The target is an oxidoreductase from the leotiomyceta fungi, or possibly one domain of it: MLTADSDAELEDIFLTNVFAPIRLARTVLPHMRRTGAGVIFNVAGIGGFSGSPNAGAYCSSKAALATFTEALQRETGPLGIRVCLVQLGHFRTAFLKAGHRLHTALRIVDYDPVLDPLRKAFNGLDGHQPGDPGKAARALVHIASLGADSIPTLLALGSDVVPAELSAHEAKRQAFLAHDTWTNSMGFDA

The starting design is a 66-residue minibinder: MDDDDVVEVELPRSDGGTVRGRARADARATILVSLFDEDPEFRELLERHISEGNADISIAIFDIDD

This is the structural model for those sequences.
């Protein structure tokens, strides 16, 4: 369960962040396949590599786009098409507005001990985000102007992205290693 | 130049609005950005930067239309 979102809110987030970008990517691909060239950037966000309380729908949508982008990279690379996943950090315009549903969604008081600190942190971050959206826009356009071989398949924009992603990955790594006996015993017996 | 060069998506929302995005199919690079909560400042900065001089790059911004 995503604790605060209505069904309509969940659907609209996925419509905007997942289905629409994927459908448009699919409509530009035929031309790129015919020419054997092209570049696609899918812009995801810092929340897409781990779930945050009260931002589950947003985080899920960006994770879905990120995973689709990885599959697309593998499918189109042999055809000469370069695909870049862009992970945006916290910028003063995009992330907090998308996750600000803490104050407009159904409130279940049992979650207040978890959600109240996060609401306070989000409210305190608004207007103080480390990222400049103008710089992000200019970086995207500049990198898109490069030759395809110079365009990365994974691009972080914002100084907070890499530390957050590495921290989330390390936490998952430790969780998997804690129970590797069970994990590694699922094969069929010879 | 050519009407066949423009592709678009228009998807109805649950509240009666739409999600819309457009791109040029013949652009060398296409940037796909979603702004679910209608952040027009970031969108405007991207669009202004593109209109200032690069026909090779298409930016599709998925936004909520009234």
């Amino acid at each position: 369960m995503l604790t605060a979102d209505s069904d309509a809110e969940l659907e609209d987030i996925f419509l905007t962040n997942v289905f629409a970008p994927i459908r448009l990517a699919r409509t530009v691909l035929p031309h790129m396949r015919r020419t054997g060239a092209g570049v696609i950037f899918n812009v995801a966000g810092i929340g897409g590599f781990s779930g945050s309380p009260n931002a589950g729908a947003y985080c899920s949508s960006k994770a879905a786009l990120a995973t689709f982008t990885e599959a697309l990279q593998r499918e189109t690379g042999p055809l000469g098409i370069r695909v870049c996943l862009v992970q945006l950090g916290h910028f003063r315009t995009a992330f907090l507005k998308a996750g600000h549903r803490l104050h407009t969604a159904l409130r279940i008081v049992d979650y207040d001990p978890v959600l109240d600190p996060l609401r306070k942190a989000f409210n305190g971050l608004d207007g103080h985000q480390p990222g400049d959206p103008g710089k992000a826009a200019r970086a995207l356009v500049h990198i898109a102007s490069l030759g395809a071989d110079s365009i990365p398949t994974l691009l972080a924009l914002g100084s907070d992205v890499v530390p957050a992603e590495l921290s989330a990955h390390e936490a998952k790594r430790q969780a998997f290693l804690a129970h590797d006996t069970w994990t590694n015993s699922m094969g069929f017996d010879a | 130049m050519d009407d066949d060069d423009v592709v678009e998506v228009e998807l109805p929302r649950s509240d009666g609005g739409t999600v819309r995005g457009r791109a040029r199919a013949d652009a060398r690079a296409t940037i796909l950005v979603s702004l679910f909560d209608e952040d027009p400042e970031f969108r405007e900065l991207l669009e202004r930067h593109i209109s200032e001089g690069n026909a090779d790059i298409s930016i599709a911004i998925f936004d909520i239309d009234d």

The site is a strand edge flanked by helices. Binder residues R28, T30 and L32 make backbone hydrogen bonds with target V39, F41 and V43, extending the target's sheet. On one side, the binder's strands cover the target helix bearing L15, A20 and L24. On the other, its helix lies against target P133, A137 and V141.

All structures here are modeled, and all binding outcomes are predicted from them rather than measured. Each mutant is built on, and compared with, the best design so far, called the template.

## Mutant 1

Were the binder to take on D37P+E41K+A60L, the predicted result would be a large loss of binding. Loop residue D37 rests against target A98, while E41 and A60 graze target T93 and L24. None of the replacements holds a contact. Proline may distort the loop, but its effect is not isolated.

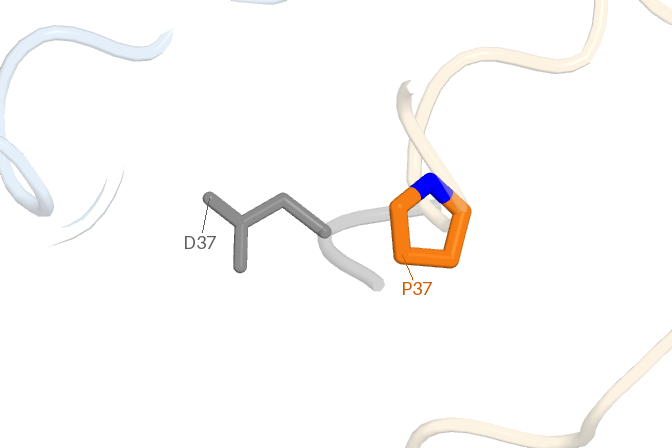
D37P, with the old binder overlaid on the new pose, has its old side chain gray and its new one orange; target residues, elsewhere blue, are too distant to draw. Dashes in these pictures mark polar contacts in a single prediction; only those that persist from model to model count as bonds in the text.

## Mutant 2

The predicted grip of the D26T+L32Q mutant tightens. Loop residue T26 settles against target H31, which aspartate only brushes. On the pairing strand, Q32 keeps the backbone bonds and trades leucine's packing against target L24 and A25 for hydrogen bonds to target N42 and the backbone of target P21. Its amide plausibly satisfies polar groups that leucine cannot. Binder D37 also gains bonds to target Y58 and K62. This becomes the template.

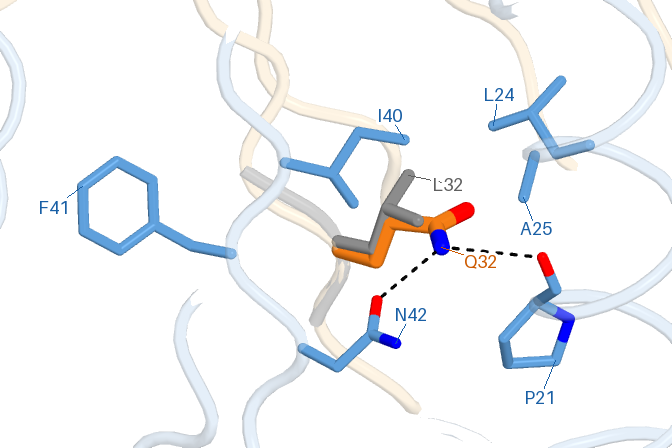
L32Q among target P21, L24, A25, I40, F41 and N42.

## Mutant 3

Swapped into the template, R28I+N54D is predicted to impair binding severely. The template's R28 hydrogen-bonds to the backbone of target A144 and L146, which an isoleucine side chain cannot do, while N54 only skims target S145. Losing arginine is a plausible cause, but the mutant cannot be placed reliably.

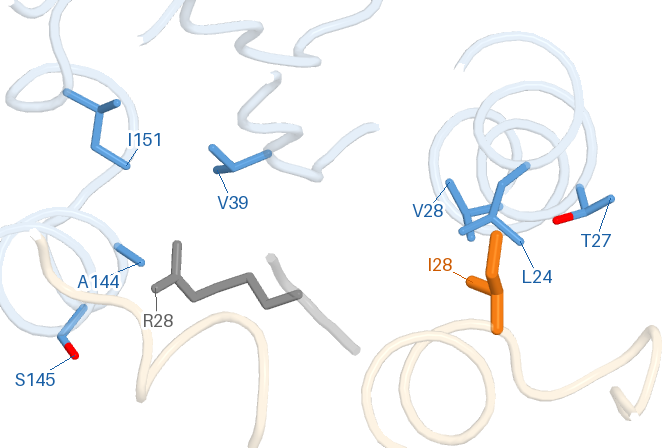
R28I, overlaid on the template's pose, near target V28, V39, A144 and S145.

## Mutant 4

Were the binder to adopt Q32A+F36Y, predicted binding would fall sharply. Alanine cannot make the side-chain hydrogen bonds of Q32, and tyrosine adds a hydroxyl to a loop ring that lies against target I13 and L102. No dependable complex emerges to distinguish the two effects.

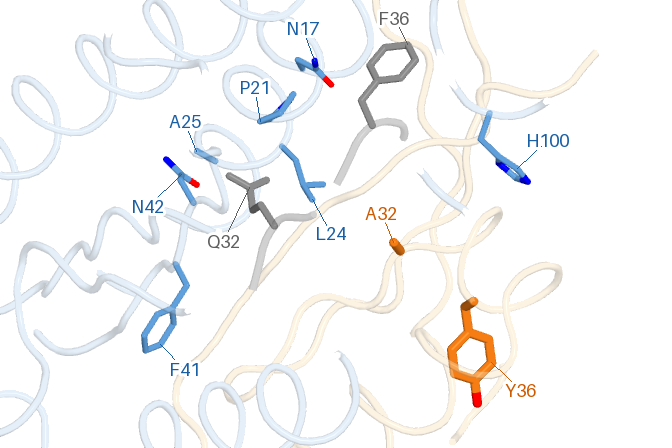
Q32A+F36Y, overlaid on the template's pose, near target N17, P21, N42 and H100.

## Mutant 5

The computed grip of the I31F+E41D+F62K mutant loosens greatly. On the pairing strand, F31 retains target F41 and L140 and adds target A144, while binder D41 loses a faint contact. Lysine at binder position 62 gives up target L24 and brings a charge beside nonpolar target A20 and P21. That charge, or crowding by F31, could be responsible.

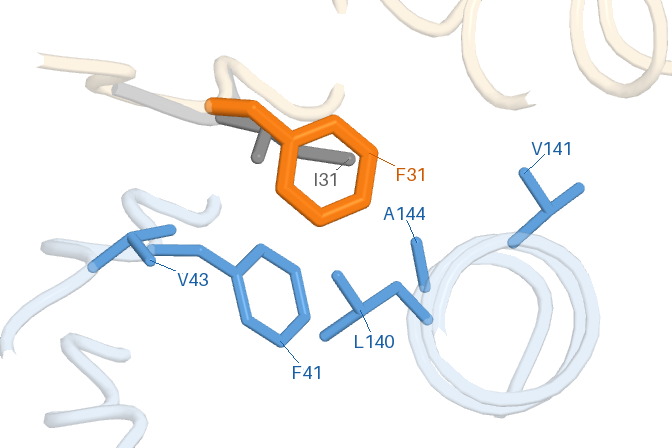
I31F beside target F41, V43, L140, V141 and A144.

## Mutant 6

Introduced into the template, S14R+F36Y+G53R greatly weakens predicted binding. The whole binder shifts: residue 14 leaves target E11 for target G36 and L79, residue 36 loses its partners, and R53 meets target L15. Packing against target T16, T27 and H31 is also lost. The contacts do not reveal which mutation drives the move.

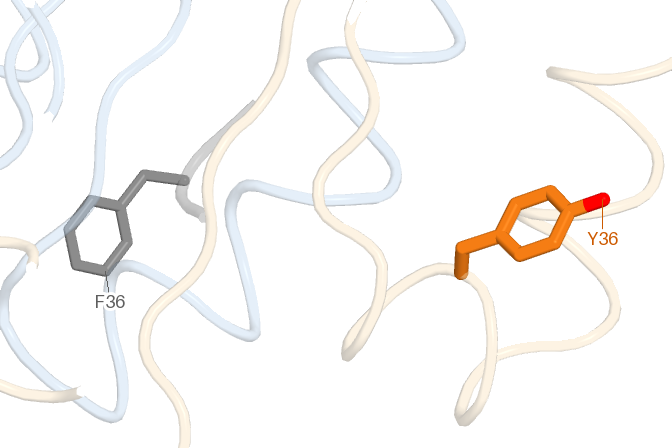
F36Y, with the old binder overlaid on the new pose and no target residue near enough to draw.

## Mutant 7

Were the binder to take on S14R+E38L, predicted binding would hardly change. Loop residue R14 replaces serine's hydrogen bond to target E11 with a salt bridge and touches target A8. L38 finds no lasting partner where glutamate grazes target F95. Lost packing at binder D39 and A60 may offset the new charge pair. The template stays.

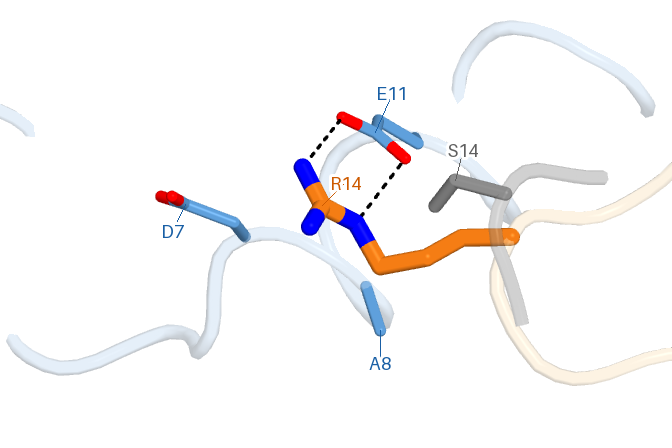
S14R beside target D7, A8 and E11.

## Mutant 8

The modeled grip of the F42T+I57L mutant loosens drastically. In the template, helix residue F42 covers target P133, A136 and A137, and strand residue I57 meets target A144. Threonine is probably too small and polar for that patch, although leucine also changes shape and the mutant's placement is uncertain.

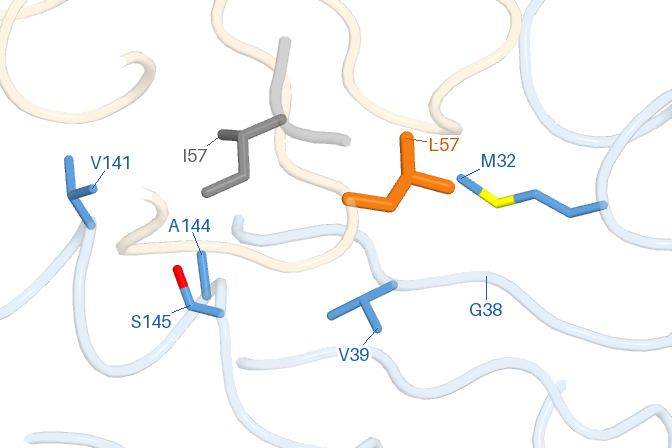
I57L, overlaid on the template's pose, near target V39, V141, A144 and S145.

## Mutant 9

Swapped into the template, A25V+L35P leaves predicted binding about the same. Both loop positions firm up marginal contacts, V25 with target V28 and H31, and P35 with target T16. Binder T26 and V33 lose their packing, however, so the changes may cancel. Neither is kept.

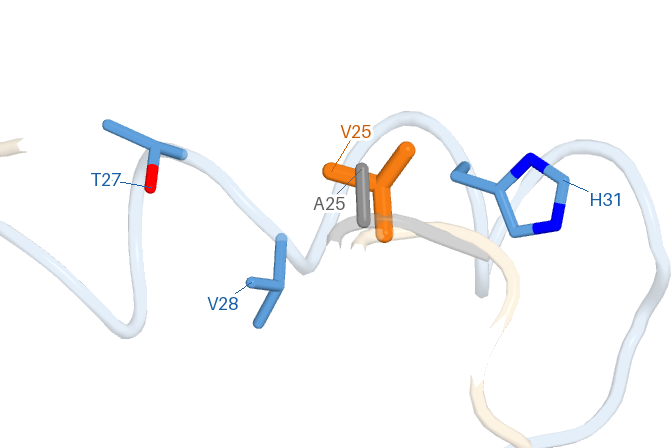
A25V beside target T27, V28 and H31.

## Mutant 10

Were the binder to acquire V9I+L11Y, the expected result would be weaker binding. In the first strand, I9 adds target A20, while Y11 hydrogen-bonds to target R23 but gives up target F19. Farther away, binder D37 loses its bonds to target Y58 and K62. These losses apparently outweigh what the larger side chains add.

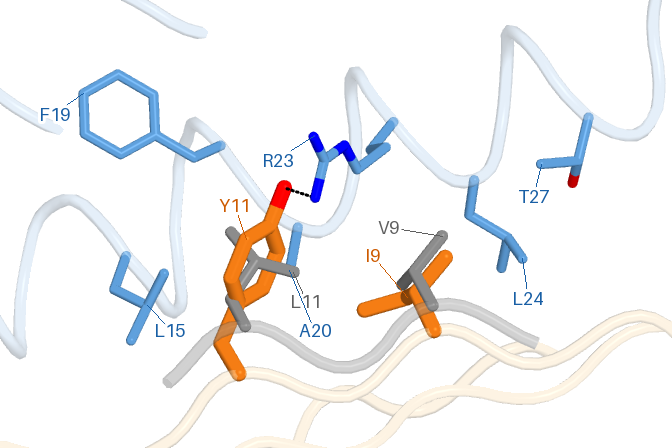
V9I+L11Y against target L15, F19, A20, R23, L24 and T27.

## Mutant 11

The predicted grip of the A23E+I57R mutant loosens greatly. Both mutations put charges on strand positions facing nonpolar residues, target L24 for A23 and target A144 for I57. Burying charge is costly and could explain the loss, though no trustworthy arrangement of the complex is found.

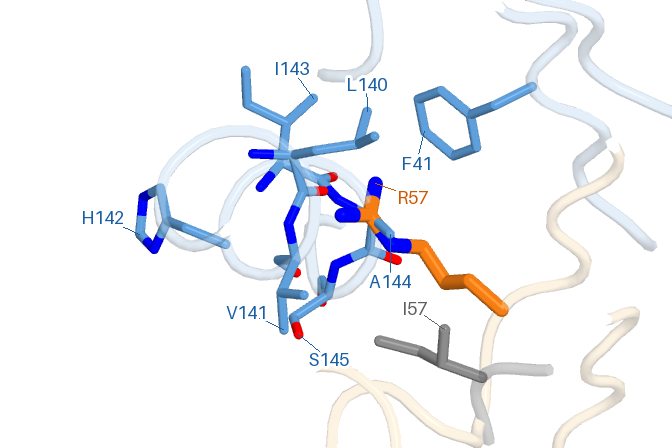
I57R, overlaid on the template's pose, near target F41, V141, A144 and S145.

## Mutant 12

Placed in the template, F36Y+E38F+G53R boosts predicted binding. Where glutamate scarcely reaches the target, loop residue F38 nestles among target L88, F91, T93 and P133. Y36 lies against target I13, T16 and R101, and R53 extends from the helix to target H142. Since F36Y and G53R also occur in the much weaker mutant 6, filling a largely nonpolar pocket with F38 is the likeliest explanation, though it is not tested alone. All three enter the template.

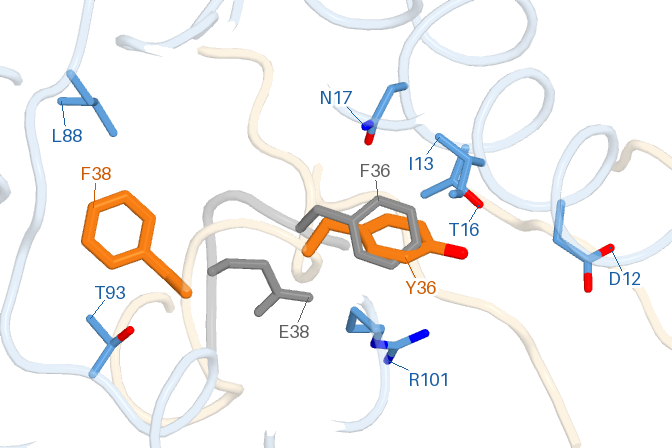
F36Y+E38F among target I13, T16, L88, T93 and R101.

## Mutant 13

Were the binder to take on L35S+I50A, predicted binding would improve. Serine replaces an unengaged loop leucine and lightly touches target T16 and F95, while alanine in the helix relinquishes most contact with target V141. These contacts alone do not explain the gain. It may be indirect, as neighboring Y36 now reaches target Y58 and F95. This becomes the template.

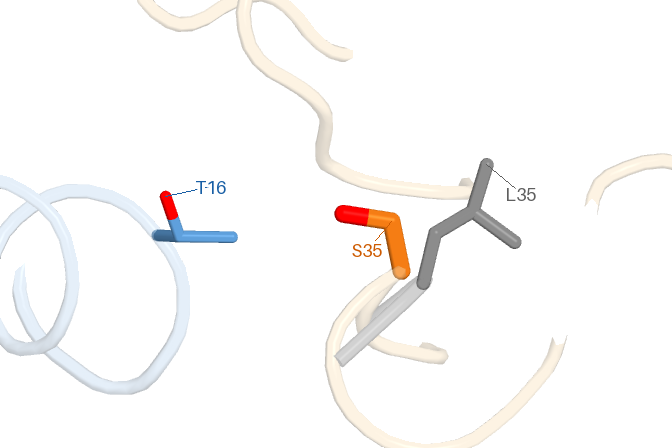
L35S beside target T16.

## Mutant 14

The computed grip of the P12R+D39E+F62Y mutant loosens. R12, like proline, only grazes target L15. The longer E39 loses aspartate's hydrogen bond to the backbone of target A94, and Y62 loses target T16 while keeping the ring's other partners. The missing hydrogen bond is one reasonable suspect.

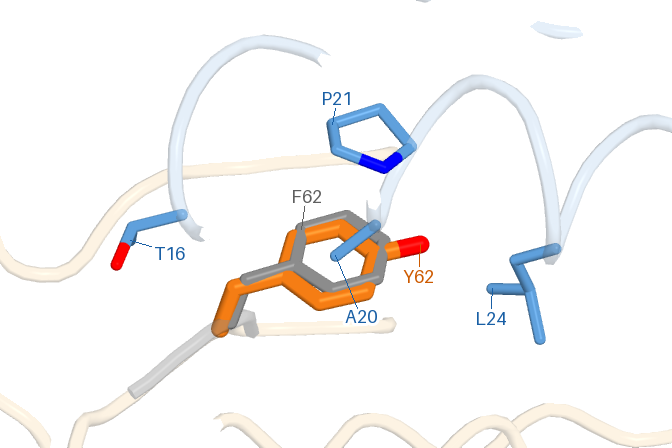
F62Y against target T16, A20, P21 and L24.

## Mutant 15

Swapped into the template, D15S+F62I does not appreciably alter predicted binding. Loop position 15 remains peripheral, and I62 drops target L24 but holds target T16, A20 and P21. An aromatic ring seems dispensable at this strand position. The template is unchanged.

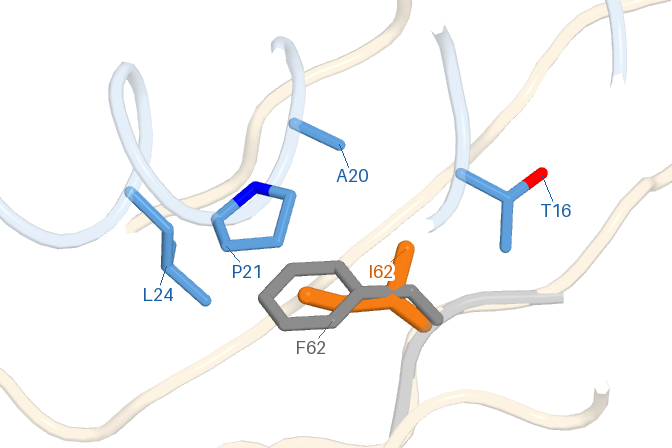
F62I against target T16, A20, P21 and L24.

## Mutant 16

Were the binder to adopt R28Y+T30E, the predicted loss of binding would be large. Both positions pair with the target strand at V39, and tyrosine cannot reproduce arginine's array of hydrogen-bond donors. As in mutant 3, no reliable complex forms in the model, which again suggests a role for R28 without excluding harm from E30.

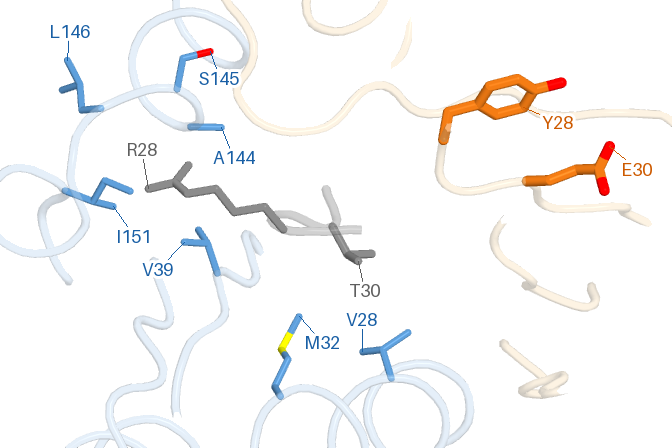
R28Y+T30E, overlaid on the template's pose, near target V39, A144 and L146.

## Mutant 17

The predicted grip of the H49L+F62S mutant neither tightens nor loosens appreciably. L49 preserves histidine's contacts with target A137, R138 and V141, whereas S62 retains only target T16. New packing by binder I31, L45 and A55 may compensate for the missing ring. The template stands.

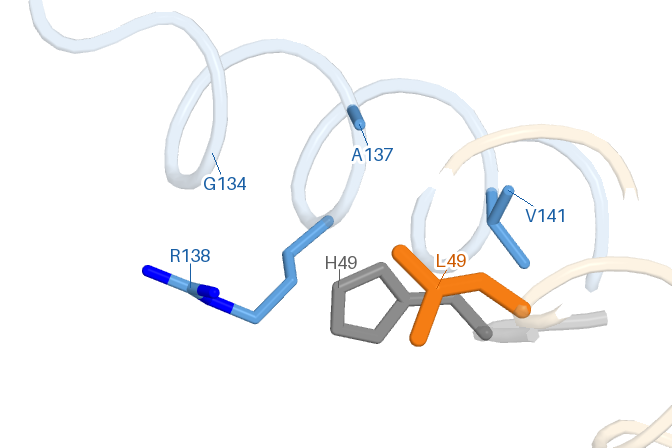
H49L beside target G134, A137, R138 and V141.

## Mutant 18

Introduced into the template, L11I+R53K leaves expected binding much as it is. I11 keeps leucine's partners and adds target R23. K53 trades the hydrogen bond to target H142 for packing against target V141 and S145. These conservative exchanges appear tolerated despite thinner contacts at binder Y36 and F38, but neither is carried forward.

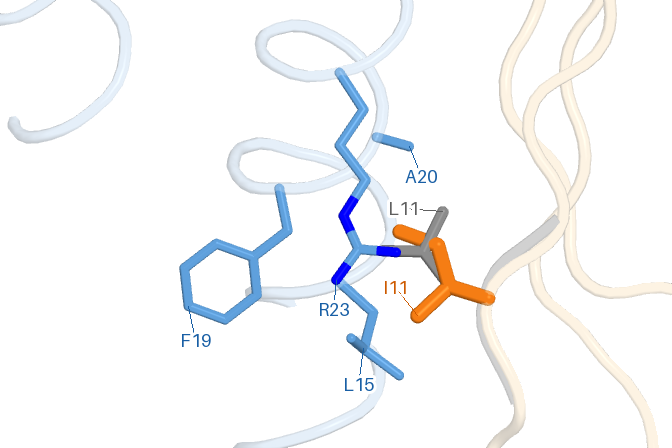
L11I against target L15, F19, A20 and R23.

## What the target favors

The best design is mutant 13, which carries D26T+L32Q+L35S+F36Y+E38F+I50A+G53R and is predicted to bind far better than the start: MDDDDVVEVELPRSDGGTVRGRARATARATIQVSSYDFDPEFRELLERHASERNADISIAIFDIDD

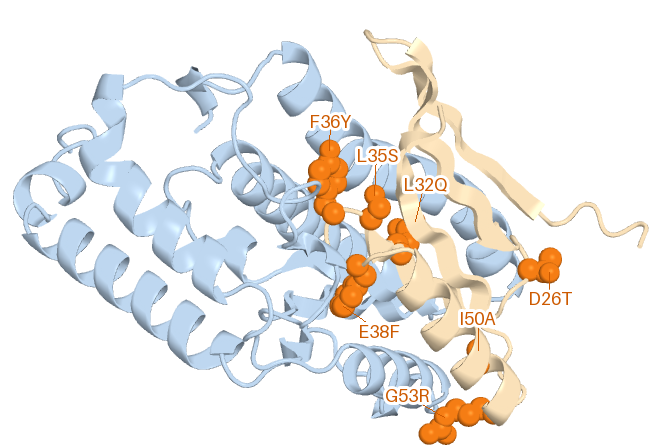
The final complex, with the target pale blue, the binder pale orange and side chains that differ from the start as orange spheres.

Because mutations arrive in groups, preferences at single positions are inferences. The predictions favor a binder whose residues 28 to 32 pair with the target's strand edge, with arginine at 28 and glutamine at 32 adding side-chain hydrogen bonds. In the following loop, they favor a small polar residue at 35, aromatic rings at 36 and 38, and aspartates at 37 and 39 directed toward target K62 and the backbone of target A94.

On the flanks, they favor nonpolar side chains: aliphatic at binder positions 9, 11, 31 and 57, small at 23, and phenylalanine at 42. Positions 49, 53 and 62 allow some variation. The predictions disfavor replacing R28, shrinking Q32 or F42, putting proline at 37, and bringing charge against the nonpolar surfaces opposite binder positions 23, 57 and 62.